Mutations at the interface between a nanobody and CHIT_2

The surface of CHIT_2, a protein from Pancrustacea, that this nanobody covers is built mainly of short strands, bordered by loops and small helical turns. It presents a mixture of aromatic, aliphatic and charged side chains. All structures and changes in binding described here come from computation, not experiment.

Target sequence: MKTFIVVAAVLVAGASAQDSFKCPDDFGFYPHHISCDKYWKCDNNVAELKTCGNGLAFDASDSKFLTENCDYIHNVECGERSQLEPPISTPHCERLYGIFADDKKCDTFWNCWNGEASRYQCSPGLAYDREARVCMWADQVPECRNEGLNN

Starting nanobody sequence: EVQLVESGGGLVQPGGSLRLSCAASGRTFRLYPMGWYRQAPGKGRELVAGISPDGSRTGYADSVKGRFTISRDNAKNTLYLQMNSLRPEDTAVYYCAFLLLEPIGPGGLKLDYWGQGTLVTVSS

Folding the sequences together gives this model.
């Protein structure tokens, strides 16, 4: 039994040492250096790596580092933090959290929260522009130009 | 707190021009799509122009297409609406807004409209 403990401890220790973070203060929330959806929670000078929900990113805008906030990726300035966890998809939801265009209907988008999709429809004559993340006049959304759209 | 302050409205003759400005504060301006709405007396508020966060995509209502130009200056946190060839039917209070689809829980989305607006009157 002690042989298994030694093997497990050696493997865990090696892996853990590569992701350590030194807390700048005894309490706070700090962005991960390359992952936009990860952050360090510091409590009593002990750092814990946290991951936002799939489709959220850590909002690092609080200059005092006291806000634990994960928000939709499009609401977060990721900067040089270019990595994200792989997508976890459910019907209509490319990720568990986010706002996604419908695959077939230009006037339809889905709000996804913990994998639960809620259907939304732009006003008549509008289509969801996934780049602008807003409903725009349908003849002015490139992906929707050939669908018999109003001017 | 978020603040939007519209300016540049006034009285103008048909065929004239005005440029509206909207000064924004309280959020990172460059991350959000923006739009101009207008509300004529006794009518509902309608979206007349929208612009993407980086300014690369714009859209216009048919009633203003070709006459109005939306733009933004992200360094100055300012949204603009250039209105040319003005018509009496353009008379309205004009509002700027962040066009946000914010996460407020399952099934919740909102569009933000605030500010007092700026009055544009087009008459001879």
């Amino acid at each position: 039994m002690k042989t298994f403990i030694v093997v497990a401890a050696v493997l865990v220790a090696g892996a853990s040492a590569q992701d350590s973070f030194k807390c700048p203060d005894d309490f706070g929330f700090y962005p991960h250096h390359i992952s936009c959806d990860k952050y360090w929670k510091c409590d009593n000078n002990v750092a814990e790596l946290k991951t936002c929900g799939n489709g959220l990113a850590f909002d690092a805008s609080d200059s005092k580092f006291l806000t634990e906030n994960c928000d939709y990726i499009h609401n977060v300035e990721c900067g040089e933090r270019s990595q994200l966890e792989p997508p976890i998809s459910t019907p209509h939801c490319e990720r568990l959290y986010g706002i996604f265009a419908d695959d077939k209907k230009c006037d339809t988008f889905w709000n996804c929260w913990n994998g639960e999709a809620s259907r939304y429809q732009c006003s008549p004559g509008l289509a969801y522009d996934r780049e602008a993340r807003v409903c725009m006049w349908a003849d002015q959304v490139p992906e929707c130009r050939n669908e018999g759209l109003n001017n | 707190e978020v603040q939007l302050v519209e300016s540049g409205g006034g009285l103008v003759q048909p065929g004239g021009s005005l440029r509206l400005s909207c000064a924004a504060s309280g959020r990172t301006f460059r991350l959000y799509p923006m739009g101009w709405y207008r509300q004529a007396p006794g009518k509902g508020r309608e979206l007349v122009a929208g612009i993407s966060p980086d300014g690369s995509r714009t859209g216009y209502a048919d009633s203003v297409k070709g006459r109005f130009t939306i733009s933004r200056d992200n360094a100055k946190n300012t949204l603009y609406l250039q209105m040319n060839s003005l018509r009496p039917e353009d008379t309205a209070v004009y509002y700027c807004a962040f066009l946000l689809l914010e996460p407020i829980g399952p099934g919740g989305l909102k569009l933000d409209y605030w500010g007092q607006g700026t009055l544009v009157t087009v008459s001879s």

Each step mutates the running best and is compared with it. At first this is the starting nanobody, which cannot be placed on the target with confidence.

1. Mutating R to Y at position 57 and G to V at position 59, both in the binder's CDR2, is expected to hurt. One mutation removes a positive charge and the other puts a branched side chain on a flexible residue. Neither design has a reliable pose, so the loss cannot be traced to a contact.

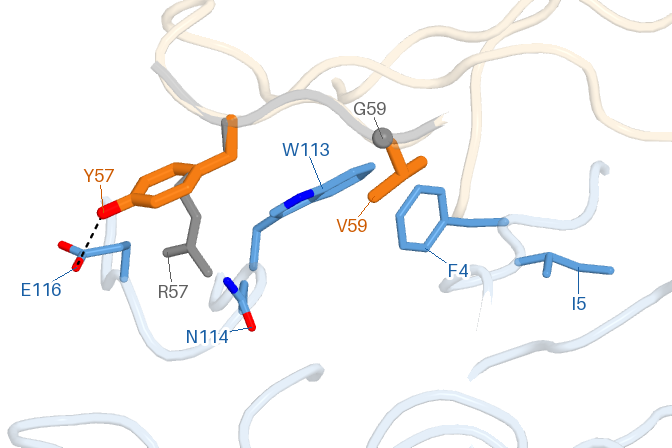
R to Y at position 57 and G to V at position 59 near target W113, N114 and E116, with the old binder laid onto the new pose (old side chains gray, new ones orange, target residues blue). In every panel, a dashed line is a polar contact in that particular model; the text counts only contacts that most of the models share.

2. Y to L at position 32 in CDR1, with L to F at position 101 in CDR3, leaves computed binding about the same. An aromatic ring leaves one loop and another appears in the second, but the placement remains uncertain. The starting design stays the running best.

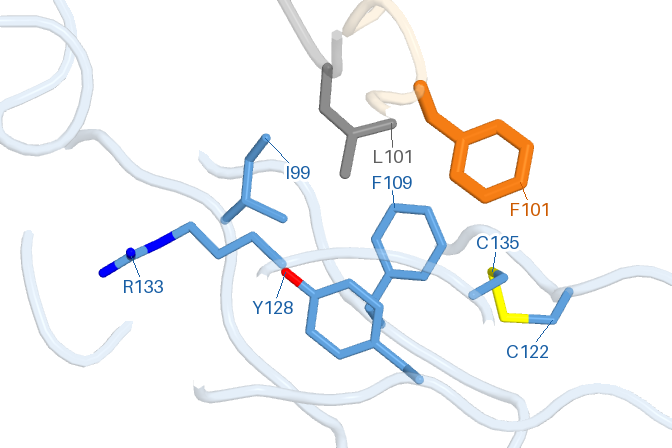
L to F at position 101, shown with target I99, F109 and Y128.

3. The CDR2 pair I to T at position 51 and G to D at position 59 is disfavored by the calculation. Both mutations make the loop more polar, and the second adds a negative charge. Without a trustworthy pose, there are no contacts to explain the result.

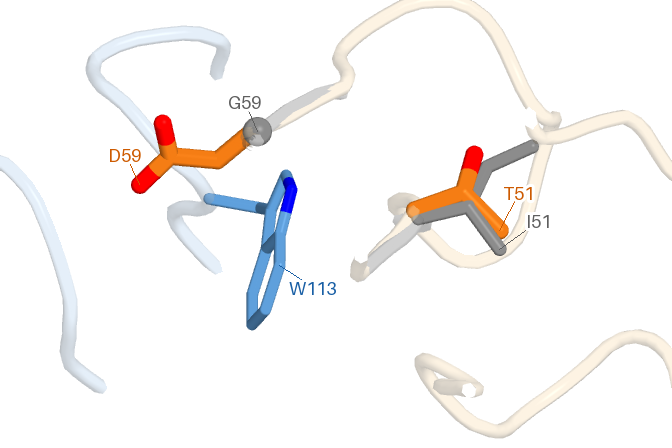
I to T at position 51 and G to D at position 59, with target W113.

4. Changing P to V at position 103 and P to I at position 106 is predicted to be harmless, though no improvement. The variant does have definable CDR3 contacts: V103 rests against target Y120, and I106 against target Y72 and W113. Aliphatic groups generally suit aromatic surfaces, yet these bring no clear gain and are not kept.

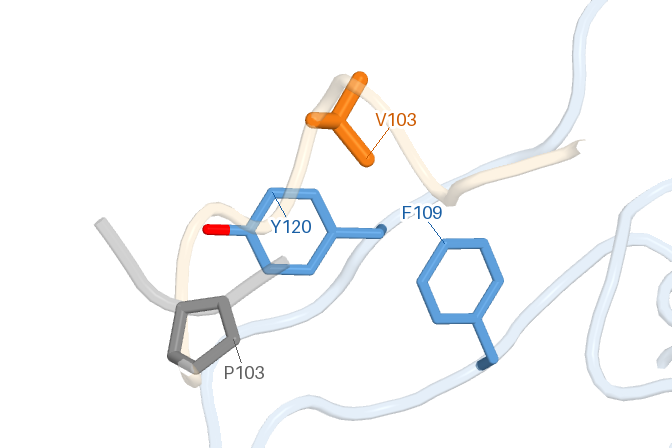
P to V at position 103 beside target F109 and Y120.

5. With T to V at position 58 in CDR2 and L to K at position 109 in CDR3, computed binding is essentially unchanged. The binder loses a hydroxyl and gains a positive charge, with no dependable pose before or after. Neither mutation is retained.

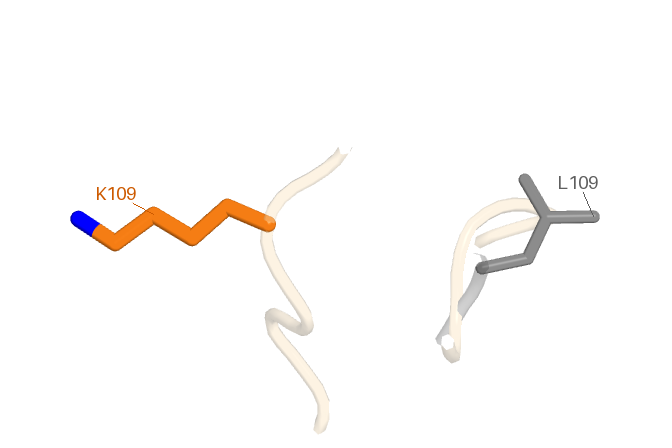
L to K at position 109, with no target residue near enough to draw.

6. I to W at position 51, made alone, is predicted to be harmful. This CDR2 position often points into a nanobody's own core, where a bulky indole may fit poorly. That is only an inference, since the complex is too uncertain to show a cause.

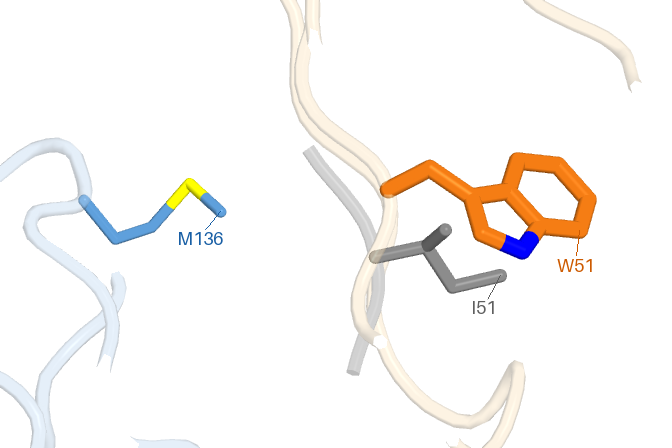
I to W at position 51, shown with target M136.

7. The variant carrying Y to S at position 32 and G to I at position 59 is inferior by the score. CDR1 gives up a ring while CDR2 gains a branched hydrophobic group. The placement is again unresolved, and the two effects cannot be separated.

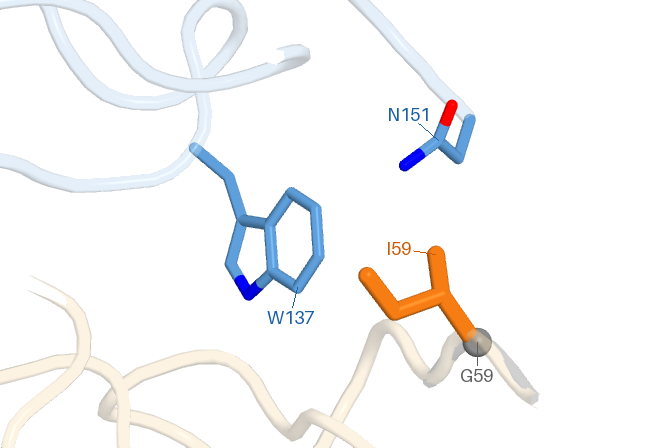
G to I at position 59, shown with target W137 and N151.

8. P to L at position 103 and L to Y at position 111, both in CDR3, are together expected to help. The binder now has a defined pose, with L103 lying against target I99, F109, N111 and Y120, while binder Y111 only grazes target D71. Covering this largely hydrophobic strand surface with leucine is a plausible source of the gain, although neither mutation is tested alone. Both enter the running best.

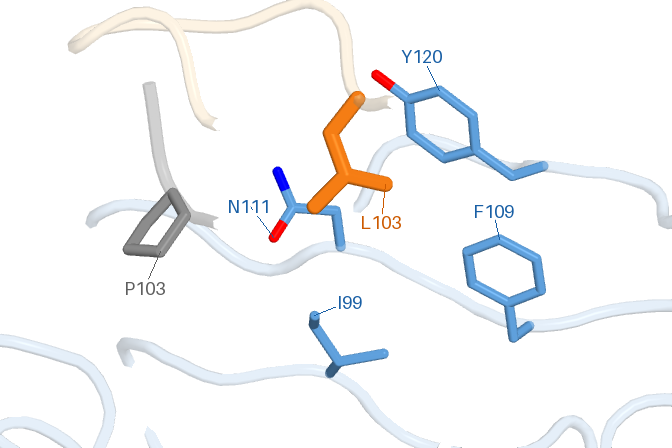
P to L at position 103 among target I99, F109, N111 and Y120.

9. When P to F at position 53 is combined with R to Y at position 57, computed binding goes down sharply. In the running best, P53 touches target A132, and R57 lies against target P142 and forms salt bridges with D129, E131 and E143. The variant has no reliable pose. Tyrosine cannot replace that charge pairing, but the larger residue at position 53 may also disturb CDR2.

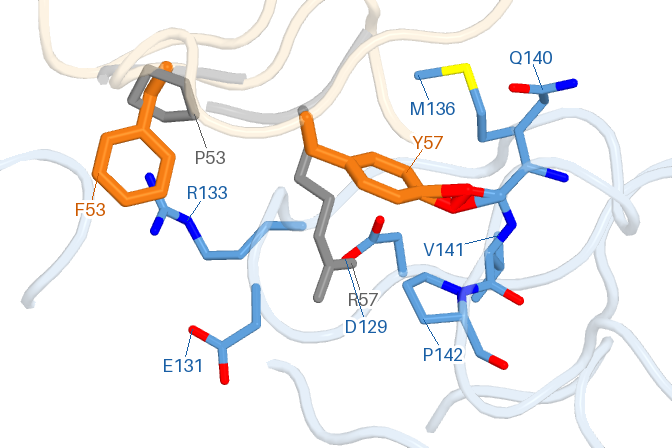
P to F at position 53 and R to Y at position 57, with target D129, E131, R133 and P142.

10. G to Y at position 59 is strongly favored by the calculation. Glycine makes only glancing contact with target M136, W137 and Q140. Tyrosine packs against these residues and A132, and hydrogen bonds to target D129, while the binder's framework L47 gains contact with M136. The ring appears to fill space that glycine leaves empty, with a hydroxyl suited to the acidic rim. This single mutation is carried forward.

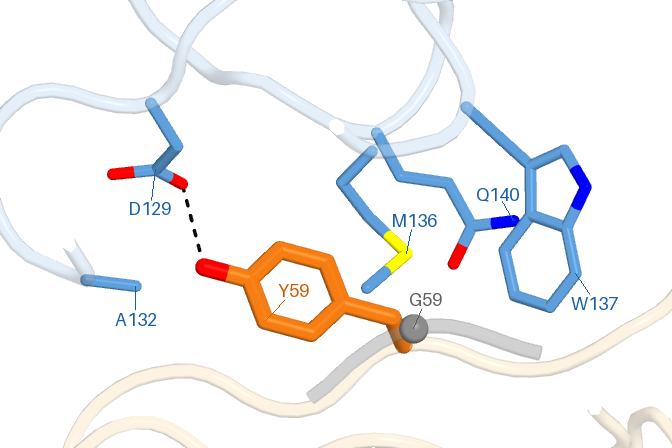
G to Y at position 59 among target D129, A132, M136, W137 and Q140.

11. L to G at position 31, in CDR1, is expected to hurt. The hydrogen bond from this residue's backbone to target R133 survives, so the contacts do not explain the loss. Glycine may loosen the loop or remove useful nonpolar surface. Leucine stays.

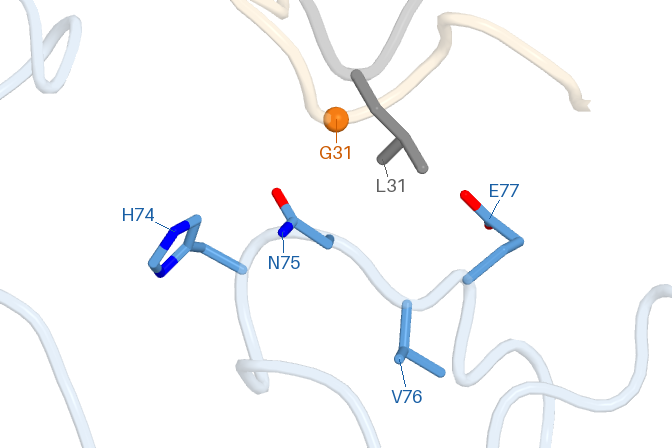
L to G at position 31 near target H74, N75, V76 and E77.

12. L to Q at position 31 together with R to H at position 57 is far inferior by the score. Q31 keeps the backbone bond to target R133, and also touches target N75 and hydrogen bonds to its backbone. H57, however, holds no stable contact where arginine forms salt bridges with target D129 and E143, and the pose shifts. The shorter, mostly neutral histidine is the likelier cause, though glutamine may contribute.

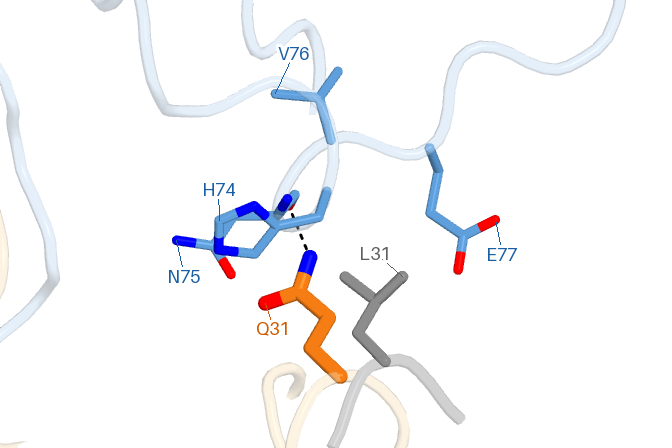
L to Q at position 31 near target H74, N75, V76 and E77.

13. Mutating R to Y at position 57 and L to I at position 101 is predicted to be very harmful. In the running best, L101 of CDR3 sits among target I99, F109, Y128 and V134, and R57 pairs with the acidic patch. The variant can no longer be placed reliably. Losing the charge could be enough, so whether isoleucine fits the hydrophobic site remains open.

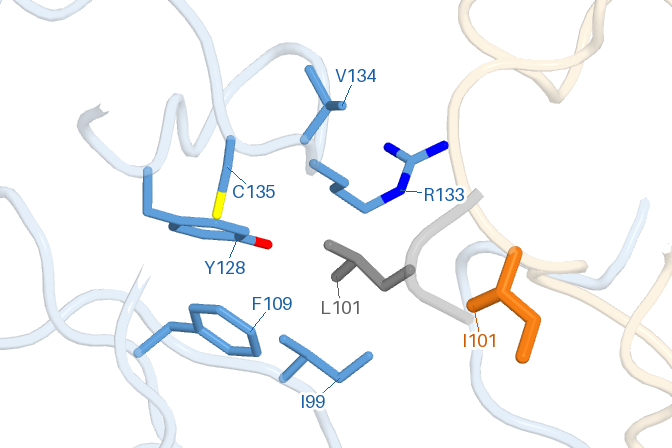
L to I at position 101 with target I99, F109, Y128 and V134, the variant laid onto the earlier pose.

14. After R to K at position 57 and K to T at position 110, computed binding goes down. Position 110 in CDR3 has no lasting target contact in either form. K57 forms salt bridges with target D129 and E131 but lacks arginine's bridge to E143 and its packing against D129, E131 and P142. A new contact between binder L99 and target V134 does not compensate. This suggests that arginine's reach and flat guanidinium group matter beyond its charge, although an indirect effect of T110 is possible.

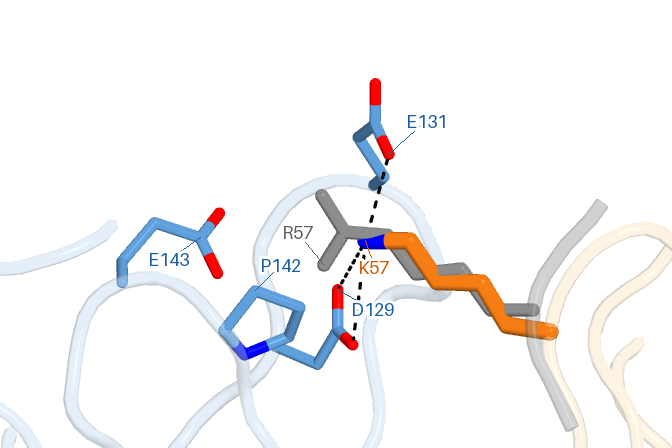
R to K at position 57 beside target D129, E131, P142 and E143.

15. Y to I at position 59, paired with K to S at position 110, is strongly disfavored by the calculation. Isoleucine has neither the hydroxyl that bonds to target D129 nor the ring that spans A132, M136, W137 and Q140, and the pose becomes uncertain. Since K110 makes no persistent contact, the missing tyrosine probably accounts for most of the decline.

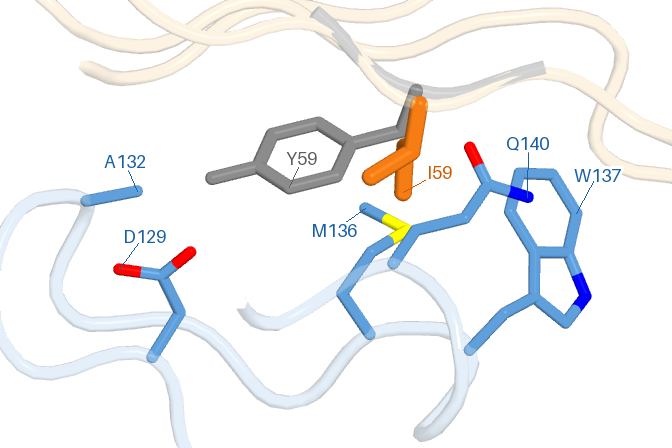
Y to I at position 59 with target D129, M136 and W137, the variant laid onto the earlier pose.

16. With P to S at position 33 in CDR1 and G to V at position 107 in CDR3, computed binding goes up. Proline only brushes target A132 and V134, whereas serine hydrogen bonds to the backbone of A132. Where glycine has no steady partner, V107 lies against target F109, Y120 and Q121, and its backbone hydrogen bonds to S123, including main chain to main chain. Either the new polar contact or the better anchored CDR3 could explain the gain, and both mutations join the running best.

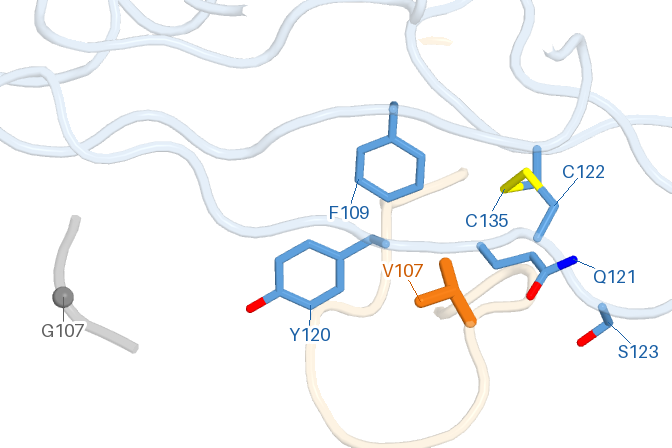
G to V at position 107 beside target F109, Y120, Q121 and S123.

17. G to T at position 108 is predicted to be neutral. Glycine at this CDR3 position skims target S123 and L126, and threonine makes only faint contact with S123. The added side chain seems to find little to engage, and it is not kept.

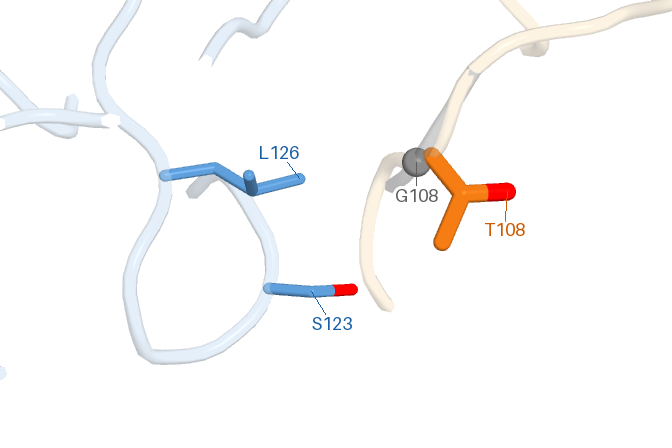
G to T at position 108 near target S123 and L126.

The best design overall is that of step 16, which is far superior to the start by the score and has a confidently predicted interface. It carries P to S at position 33, G to Y at position 59, P to L at position 103, G to V at position 107 and L to Y at position 111.

Final nanobody sequence: EVQLVESGGGLVQPGGSLRLSCAASGRTFRLYSMGWYRQAPGKGRELVAGISPDGSRTYYADSVKGRFTISRDNAKNTLYLQMNSLRPEDTAVYYCAFLLLELIGPVGLKYDYWGQGTLVTVSS

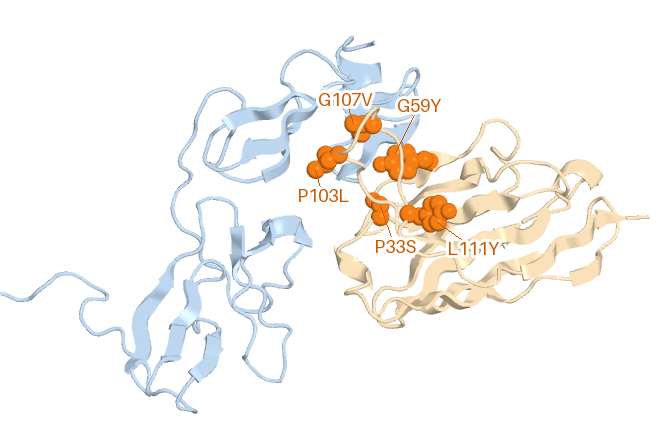
The whole final complex, with the target pale blue, the binder pale orange and the side chains that differ from the start as orange spheres.

The predictions favor a binder that pairs with the target's acidic patch while covering the hydrophobic strands nearby. In CDR2, this means arginine at position 57, reaching target D129 and E143, and tyrosine at position 59, bonding to D129 and lying over M136 and W137. The tyrosine is the only gain isolated to a single mutation. Binder S52 adds contact with target A132, and framework L47 and A61 help cover W137.

In CDR3, the favored design places aliphatic side chains around target F109: leucine at positions 101 and 103, and valine at position 107, whose backbone also pairs with S123. In CDR1, it has a small hydrogen bond donor at position 33 and leucine at position 31, beside a salt bridge from binder R30 to target E77. In the final complex L31 rests on target N75 and V76, which may explain why glycine serves less well there. Support for S33, L103 and V107 comes from paired mutations, and Y111 is carried along without an evident role at the final interface.

The calculations argue against glycine at position 31, tryptophan at position 51 and the replacement of R57. Every variant lacking that arginine fares worse, even with lysine, as does every variant with valine, isoleucine or aspartate at position 59, although each also carries a second mutation. Binder D62 lies close to the like charge of target D139, an untested feature that suggests caution about adding negative charge on this side of the interface.